Engineer: The target is a NUDIX hydrolase from Actinomycetes: MLLGDHVSSVELRPLRYQFSAVCGDSYDDNWLVIGGTVTTPDGSWSLSDPCLLTDEAREVSAWLRAVAAGTVEVTRPDADGWLSPDTWFVEPVLAFSLVDRSEDGAVIRVHLSMEAAPPWQQGENGADIYQYFVEARVETGALLHAADQWDLDLASFPTR

The starting design is a 63-residue minibinder: MVITDELSEKAYLLFKEYYEKFENSGLDPFEAVAEAYLEVVKRLGFSSVLQAIRAVKRYKRSR

Structure prediction before any mutation:
Amino acid sequence: MLLGDHVSSVELRPLRYQFSAVCGDSYDDNWLVIGGTVTTPDGSWSLSDPCLLTDEAREVSAWLRAVAAGTVEVTRPDADGWLSPDTWFVEPVLAFSLVDRSEDGAVIRVHLSMEAAPPWQQGENGADIYQYFVEARVETGALLHAADQWDLDLASFPTR
Amino acid sequence: MVITDELSEKAYLLFKEYYEKFENSGLDPFEAVAEAYLEVVKRLGFSSVLQAIRAVKRYKRSR
């Protein structure tokens, strides 16, 4: 799925199960390797990490549809300036929150931590978990299209 | 602290145990994840939640 515009964009795709053999463990059987490409004015980078469970990946498209439907609240920093994303995955590598909403679209945060963060965020001066993000401007139709494409890609990765 | 394969396995198994326990007790996903990592920190003596997260992730990658 593609989120954003010509200024900043995040492309994400489920690539494969992390472990091909089913062993009966609900975690090991369901880890998905997520691939992505991020383009910003500061640079471009790629990511590849087993950071979502199959059920968690389905929450991503559900959240995108909720943004399009207007049922997601804007996330504001807390009293200490910290942003807490709307999506709560076992691994904090990817997360999502809403910056702002208008009649024809939204600005969302794609939070990129650890293996998903750009090279210049990997040192001791890098942002804490969730505090580095890319703002993606997305029209309502593009949000729904991204959610549909994500679900189409996930059809190859049923919860097992 | 040096994170070994054995310590990483213990961290992964403890995380799964406590996450399932907290989720089943009615905590929302955010609280369940946070509380589970805090138990891993406490029981295995990690210096931070970030260190515990890295230990859990290491086990997934070592297999």
């Amino acid at each position: 799925m593609l989120l954003g515009d010509h200024v900043s964009s995040v492309e994400l795709r489920p690539l494969r199960y992390q472990f091909s053999a089913v062993c009966g463990d609900s975690y090991d059987d369901n880890w998905l390797v997520i691939g992505g490409t991020v383009t910003t004015p500061d640079g471009s980078w790629s990511l590849s990490d087993p950071c979502l469970l199959t059920d968690e990946a389905r929450e991503v498209s559900a959240w995108l549809r909720a943004v399009a439907a207007g049922t997601v609240e804007v996330t504001r920093p807390d009293a200490d300036g910290w942003l807490s994303p709307d999506t709560w995955f076992v691994e904090p590598v990817l997360a999502f929150s809403l910056v702002d909403r208008s009649e024809d679209g939204a600005v969302i945060r794609v939070h990129l931590s650890m293996e998903a963060a750009p090279p210049w965020q990997q040192g001791e001066n890098g942002a804490d978990i969730y505090q580095y993000f890319v703002e993606a401007r997305v029209e309502t139709g593009a949000l729904l299209h991204a959610a549909d494409q994500w679900d189409l890609d996930l059809a190859s990765f049923p919860t097992r | 602290m040096v994170i070994t394969d054995e310590l990483s396995e213990k961290a992964y198994l403890l995380f799964k145990e406590y996450y399932e326990k907290f989720e089943n007790s009615g905590l929302d996903p955010f609280e369940a994840v946070a509380e589970a990592y805090l138990e891993v920190v406490k029981r295995l003596g990690f210096s931070s939640v970030l260190q515990a997260i890295r230990a859990v992730k290491r086990y997934k990658r070592s297999r």

Where do they meet?

Analyst: The target offers a hydrophobic stretch around W88, V90 and P92, an acidic cluster of D49, E91 and E115, and a loop carrying D25, Y27 and D28 near W31. Binder helix 1 lies along that loop and reaches V90, helix 2 covers W88 and V90, and helix 3 faces the acidic cluster. All structures and outcomes here are computed rather than measured, with each effect coming from a comparison of predicted interfaces.

Engineer: I need a binder at least as good as the start. Does the design with D28S and K60R clear that bar?

Analyst: No, it is predicted to fall short. Binder position 28 makes no lasting contact either way. R60 keeps the lysine's salt bridge to target E91 and adds a hydrogen bond to target Q18, but binder Y12 loses its hydrogen bond to target W31. Either replacement could be responsible.

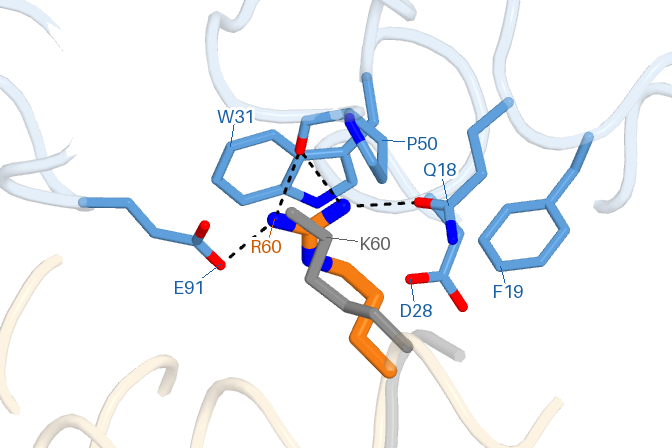
K60R near target Q18, W31 and E91, with the old side chain gray, the new one orange and target residues blue. These views use one predicted model apiece and draw its polar contacts as dashes; a bond that most other predictions lack is treated as absent in the text.

Engineer: With V33M and K60R, is binding tightened or loosened?

Analyst: Greatly loosened, by the look of the prediction. The longer M33 touches target W88 as well as V90, while R60 again reaches target Q18 and F19 and stops packing against P50. Methionine may fit poorly where valine sat, but the pair doesn't isolate that.

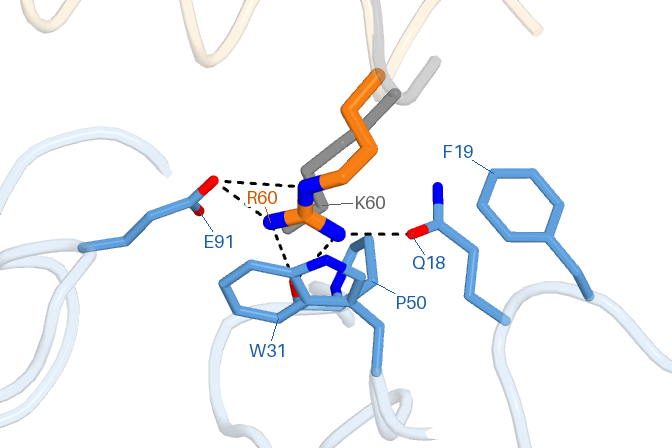
K60R among target Q18, F19, W31, P50 and E91.

Engineer: Does F30E weaken or strengthen binding?

Analyst: It strengthens predicted binding, making this the best design so far. Both side chains rest against target W88 from helix 2, so the contacts don't explain the gain. Perhaps this spot suits a side chain that packs with its stem and leaves a charged tip in water.

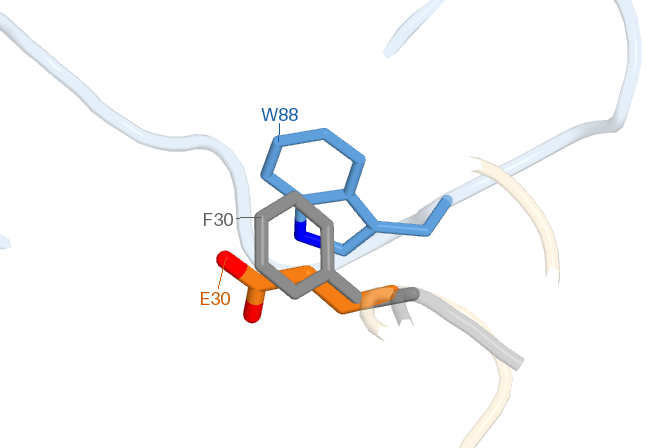
F30E beside target W88.

Engineer: Should the design with Y12L and E30A bind worse than the best design so far?

Analyst: Yes, it is expected to bind far worse. In helix 1, Y12 hydrogen-bonds to target D28 and W31, whereas leucine has no hydroxyl and finds no stable partner. Binder Y19 also leaves target Y27 and V90. A30 still touches target W88, so I suspect the lost tyrosine, though alanine may contribute.

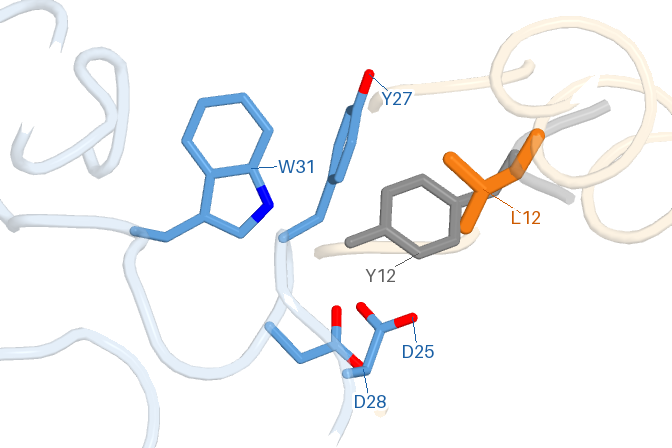
Y12L near target D25, Y27, D28 and W31.

Engineer: Will E30K and K60R let the binder engage the target more strongly?

Analyst: No, much less strongly in the prediction. K30 stays against target W88 with the charge reversed. R60 gains hydrogen bonding to target Q18, while binder Y12 loses its bond to target W31. A preference for negative charge at 30 would fit, but is not established.

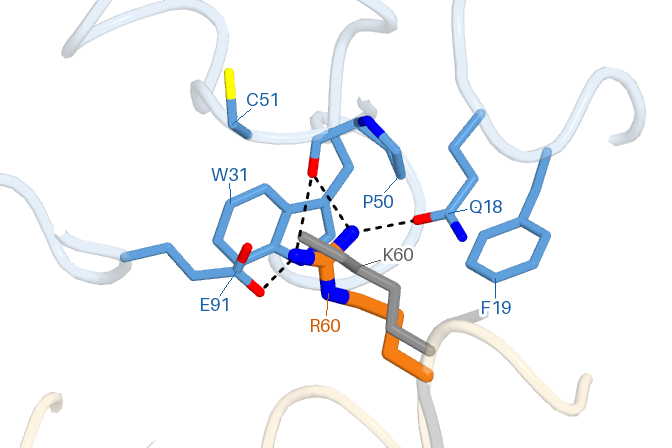
K60R with target Q18, F19, W31 and E91.

Engineer: Is the design with K57R and K60R at least a match for the best design so far?

Analyst: Yes, it is predicted to surpass it, and both replacements carry forward. R57, in helix 3, retains salt bridges to target D49, E91 and E115, and R60 adds hydrogen bonding to target Q18. Arginine's broad charged group may span the acidic cluster better than lysine's tip, although the gain belongs to the pair.

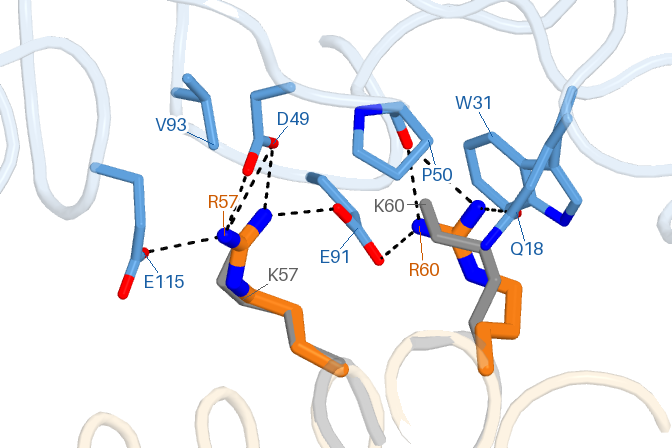
K57R and K60R with target Q18, D49, E91 and E115.

Engineer: Do V33A and R57K tighten or loosen binding?

Analyst: They loosen modelled binding considerably. A33 touches target W88 instead of V90. K57 bridges to target E115 but lacks the arginine's bridges to D49 and E91. Hydrophobic packing and charge pairing both suffer, and either could matter.

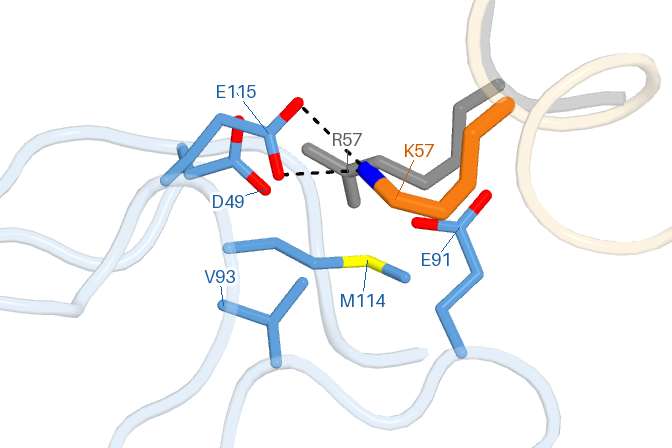
R57K near target D49, E91, M114 and E115.

Engineer: Do R58K and R60T weaken or strengthen binding?

Analyst: They strengthen it in the prediction, and both stay. Binder position 58 has no persistent contact before or after. T60 keeps the backbone hydrogen bond to target Q18 and the packing against W31, but gives up the salt bridge to E91. The contacts offer no clear reason for the gain, though a compact side chain may fit more easily here.

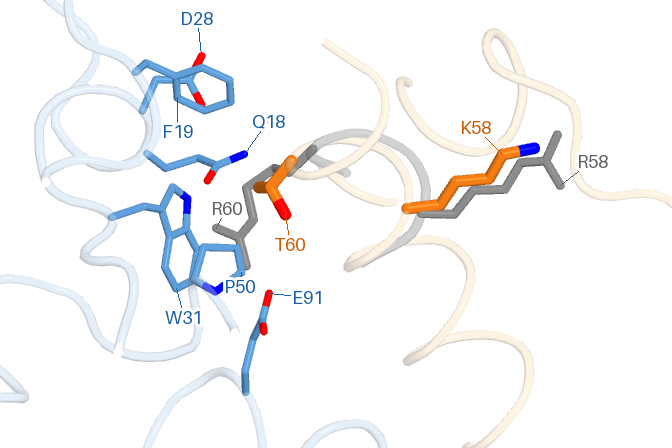
R60T and R58K with target Q18, W31, P50 and E91.

Engineer: Should I expect worse binding from E20K and R61Q?

Analyst: No, predicted binding is better, and this becomes the best design so far. E20 only grazes target S26 and Y27, and K20 has no regular partner. Q61 trades the arginine's salt bridges to target D49 and E91 for hydrogen bonds to D49 and E115. Binder Y12 now leans on target W31, binder R57 reaches target V93, and binder Y59 hydrogen-bonds to target D28. The interface may settle better as a whole, through either replacement.

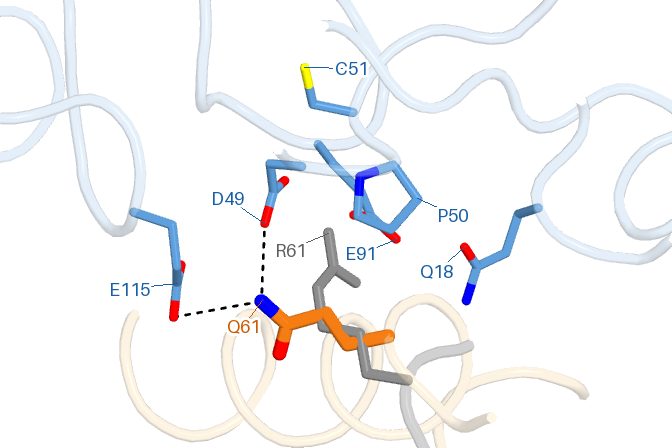
R61Q near target D49, P50, E91 and E115.

Engineer: Will T60K and Q61R make the binder hold on more strongly?

Analyst: No, the computed hold is far weaker. Both restored residues form salt bridges to target E91, and R61 also pairs with target D49. Yet binder Y12, V33 and R57 lose their packing against target W31, V90 and V93, respectively. The extra charge pairing seems to cost fit elsewhere.

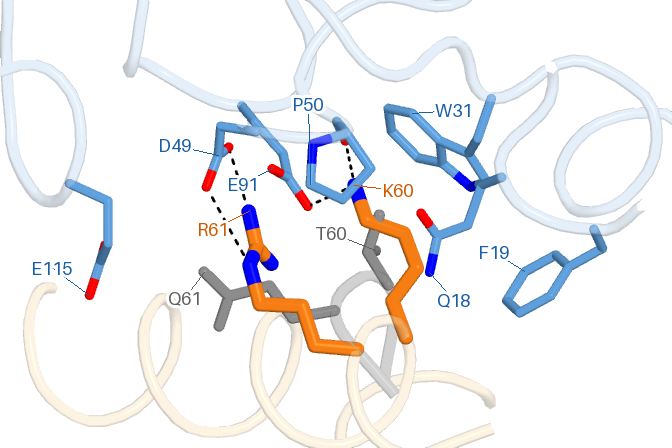
T60K and Q61R with target W31, D49, P50 and E91.

Engineer: Does the design with Y12F and K16L measure up to the best design so far?

Analyst: No, it is predicted to fall far short. Phenylalanine lacks the hydroxyl that bonds to target D28 and W31, and leucine lacks the charge that pairs with target D25. Those losses are plausible causes, but this design cannot be placed reliably, so its contacts are unknown.

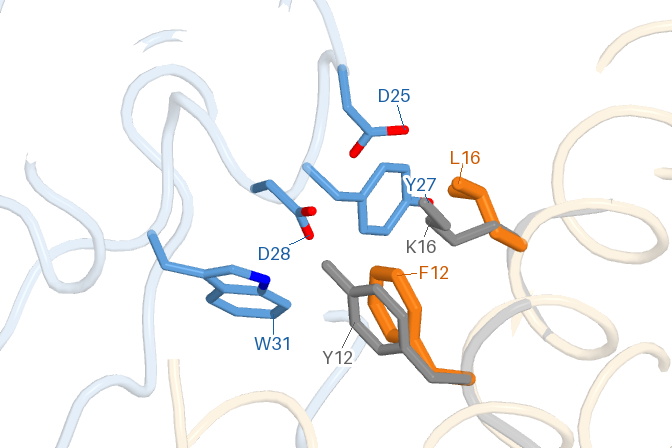
Y12F and K16L laid onto the earlier design's pose, near target D25, Y27, D28 and W31.

Engineer: With E30A and Q61R, is binding tighter or looser?

Analyst: Looser, as modelled. A30 still meets target W88, and R61 forms a salt bridge to target D49 in place of the glutamine's hydrogen bonds. Binder Y12, R57 and Y59 lose the contacts they gained when K20 and Q61 arrived, which hints that glutamine supports that arrangement.

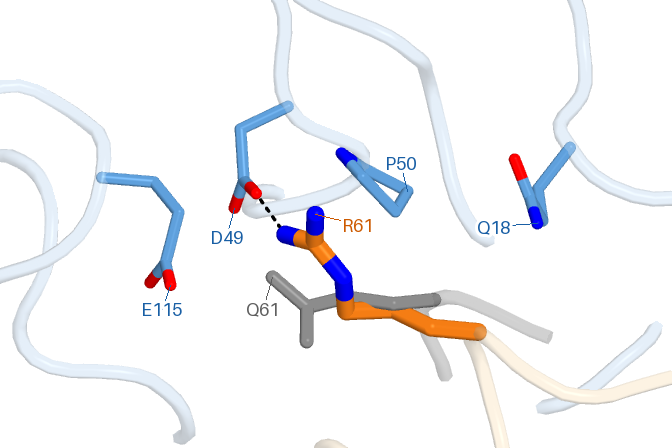
Q61R beside target Q18, D49, P50 and E115.

Engineer: Do E30W and T60F strengthen or weaken binding?

Analyst: They weaken predicted binding sharply. W30 lies against target W88, as the glutamate does. F60 reaches target F19 but cannot make the hydrogen bond that T60 now forms with target E91, and binder Y59 loses its bond to target D28. Aromatic bulk seems unhelpful at one or both positions.

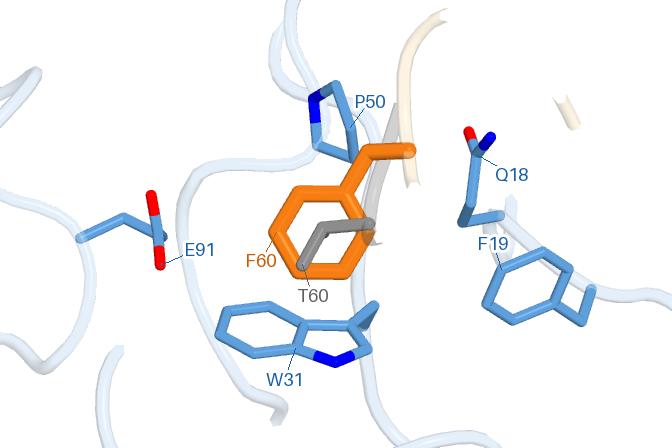
T60F among target Q18, F19, W31, P50 and E91.

Engineer: Should V33A alone bind worse than the best design so far?

Analyst: Yes, far worse by prediction. Alanine again touches target W88 instead of V90. Binder Y37 loses its hydrogen bond to the target V90 backbone, and binder L50 leaves target I129. This isolates position 33 and suggests that valine's branched side chain helps seat helix 2.

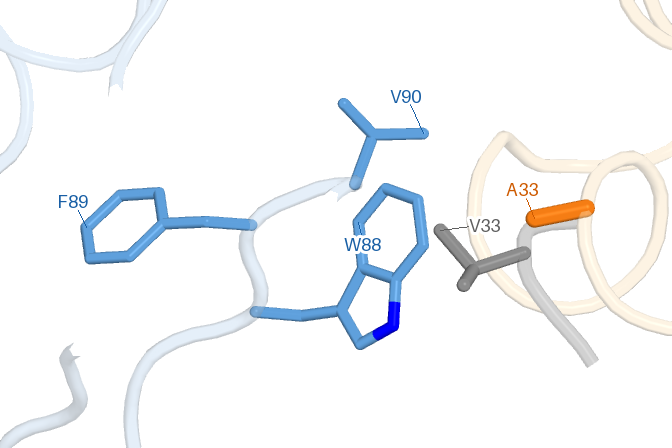
V33A beside target W88, F89 and V90.

Engineer: Will K16M and E30Q give stronger engagement?

Analyst: No, it is expected to be much weaker. Methionine cannot reproduce the lysine's salt bridge to target D25, and glutamine removes the binder's charge beside target W88. The modelled placement is too uncertain to show new contacts.

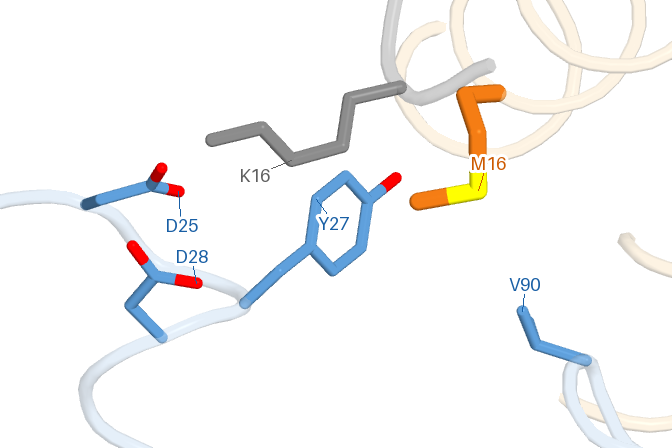
K16M with target D25, Y27, D28 and V90.

Engineer: Does the design with Y59N and R63V reach the standard of the best design so far?

Analyst: No, the prediction puts it far below. Binder Y59 and R63 both lie against target F19, and Y59 also bonds to target D28. Shorter side chains may not reach these partners, but there is no trustworthy pose to check that against.

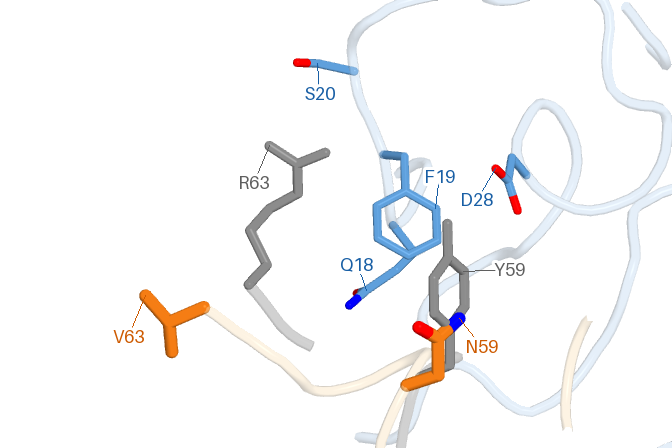
Y59N and R63V laid onto the earlier design's pose, near target Q18, F19 and D28.

Engineer: With R57K and T60R, is binding tightened or loosened?

Analyst: Markedly loosened, according to the prediction. K57 keeps salt bridges to target D49 and E91, but loses the bridge to E115 and the packing against V93 and M114. R60 pairs with target E91, while binder Y59 and Q61 lose hydrogen bonds to target D28 and D49, respectively. Arginine at 60 apparently cannot stand in for arginine at 57.

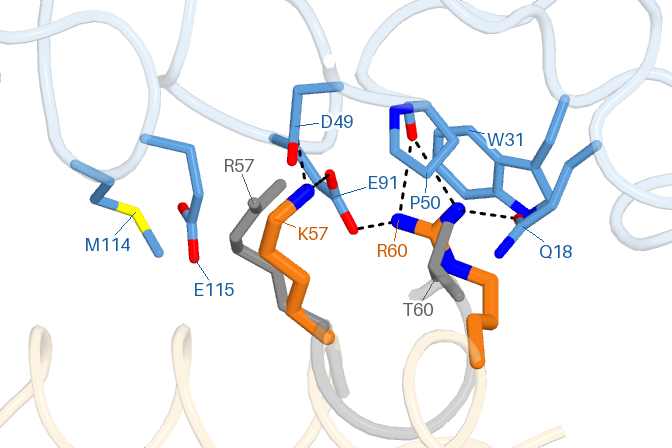
R57K and T60R with target Q18, D49, E91, M114 and E115.

Engineer: Which design is best overall?

Analyst: The one carrying E20K, F30E, K57R, R58K, K60T and R61Q. It has a confidently modelled interface and is predicted to bind far better than the start: MVITDELSEKAYLLFKEYYKKFENSGLDPEEAVAEAYLEVVKRLGFSSVLQAIRAVRKYTQSR

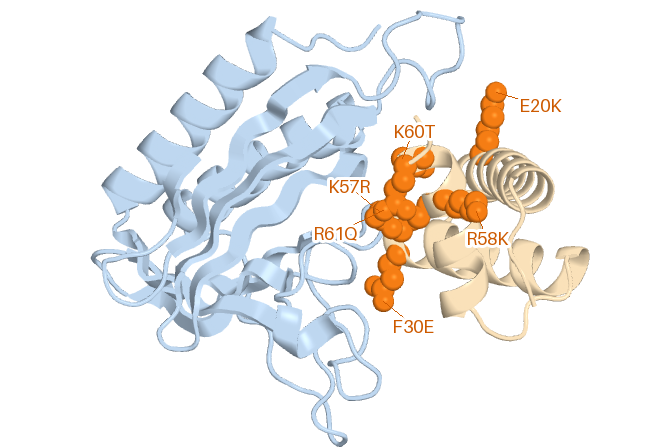
The whole final complex, with the target pale blue, the binder pale orange and side chains that differ from the start as orange spheres.

Engineer: What does this target want from a binder?

Analyst: The predictions favor a hydrophobic centre with well-placed polar groups around it. Binder V33 covers target V90, supported by F15, Y19 and Y37, while binder L50 and I53 meet target I129, P92 and M114. Of these binder residues only V33 is varied, and shrinking it is costly. At binder position 30, glutamate is favored over phenylalanine, even beside a tryptophan.

The remaining preferences rest on paired replacements and are less certain. Helix 1 does best with the Y12 hydroxyl for target D28 and W31, and the K16 charge for target D25. Helix 3 does best with R57 in the acidic cluster, a small polar T60 and a neutral Q61, with binder Y59 and R63 against target F19.

The predictions argue against stripping polar groups from binder positions 12 and 16, resizing 33, shortening 59 and 63 together, or placing long cationic or aromatic side chains at 60. Despite the acidic site, they favor an arginine at 57 with neutral hydrogen-bonding residues at 60 and 61 over positive charge at all three.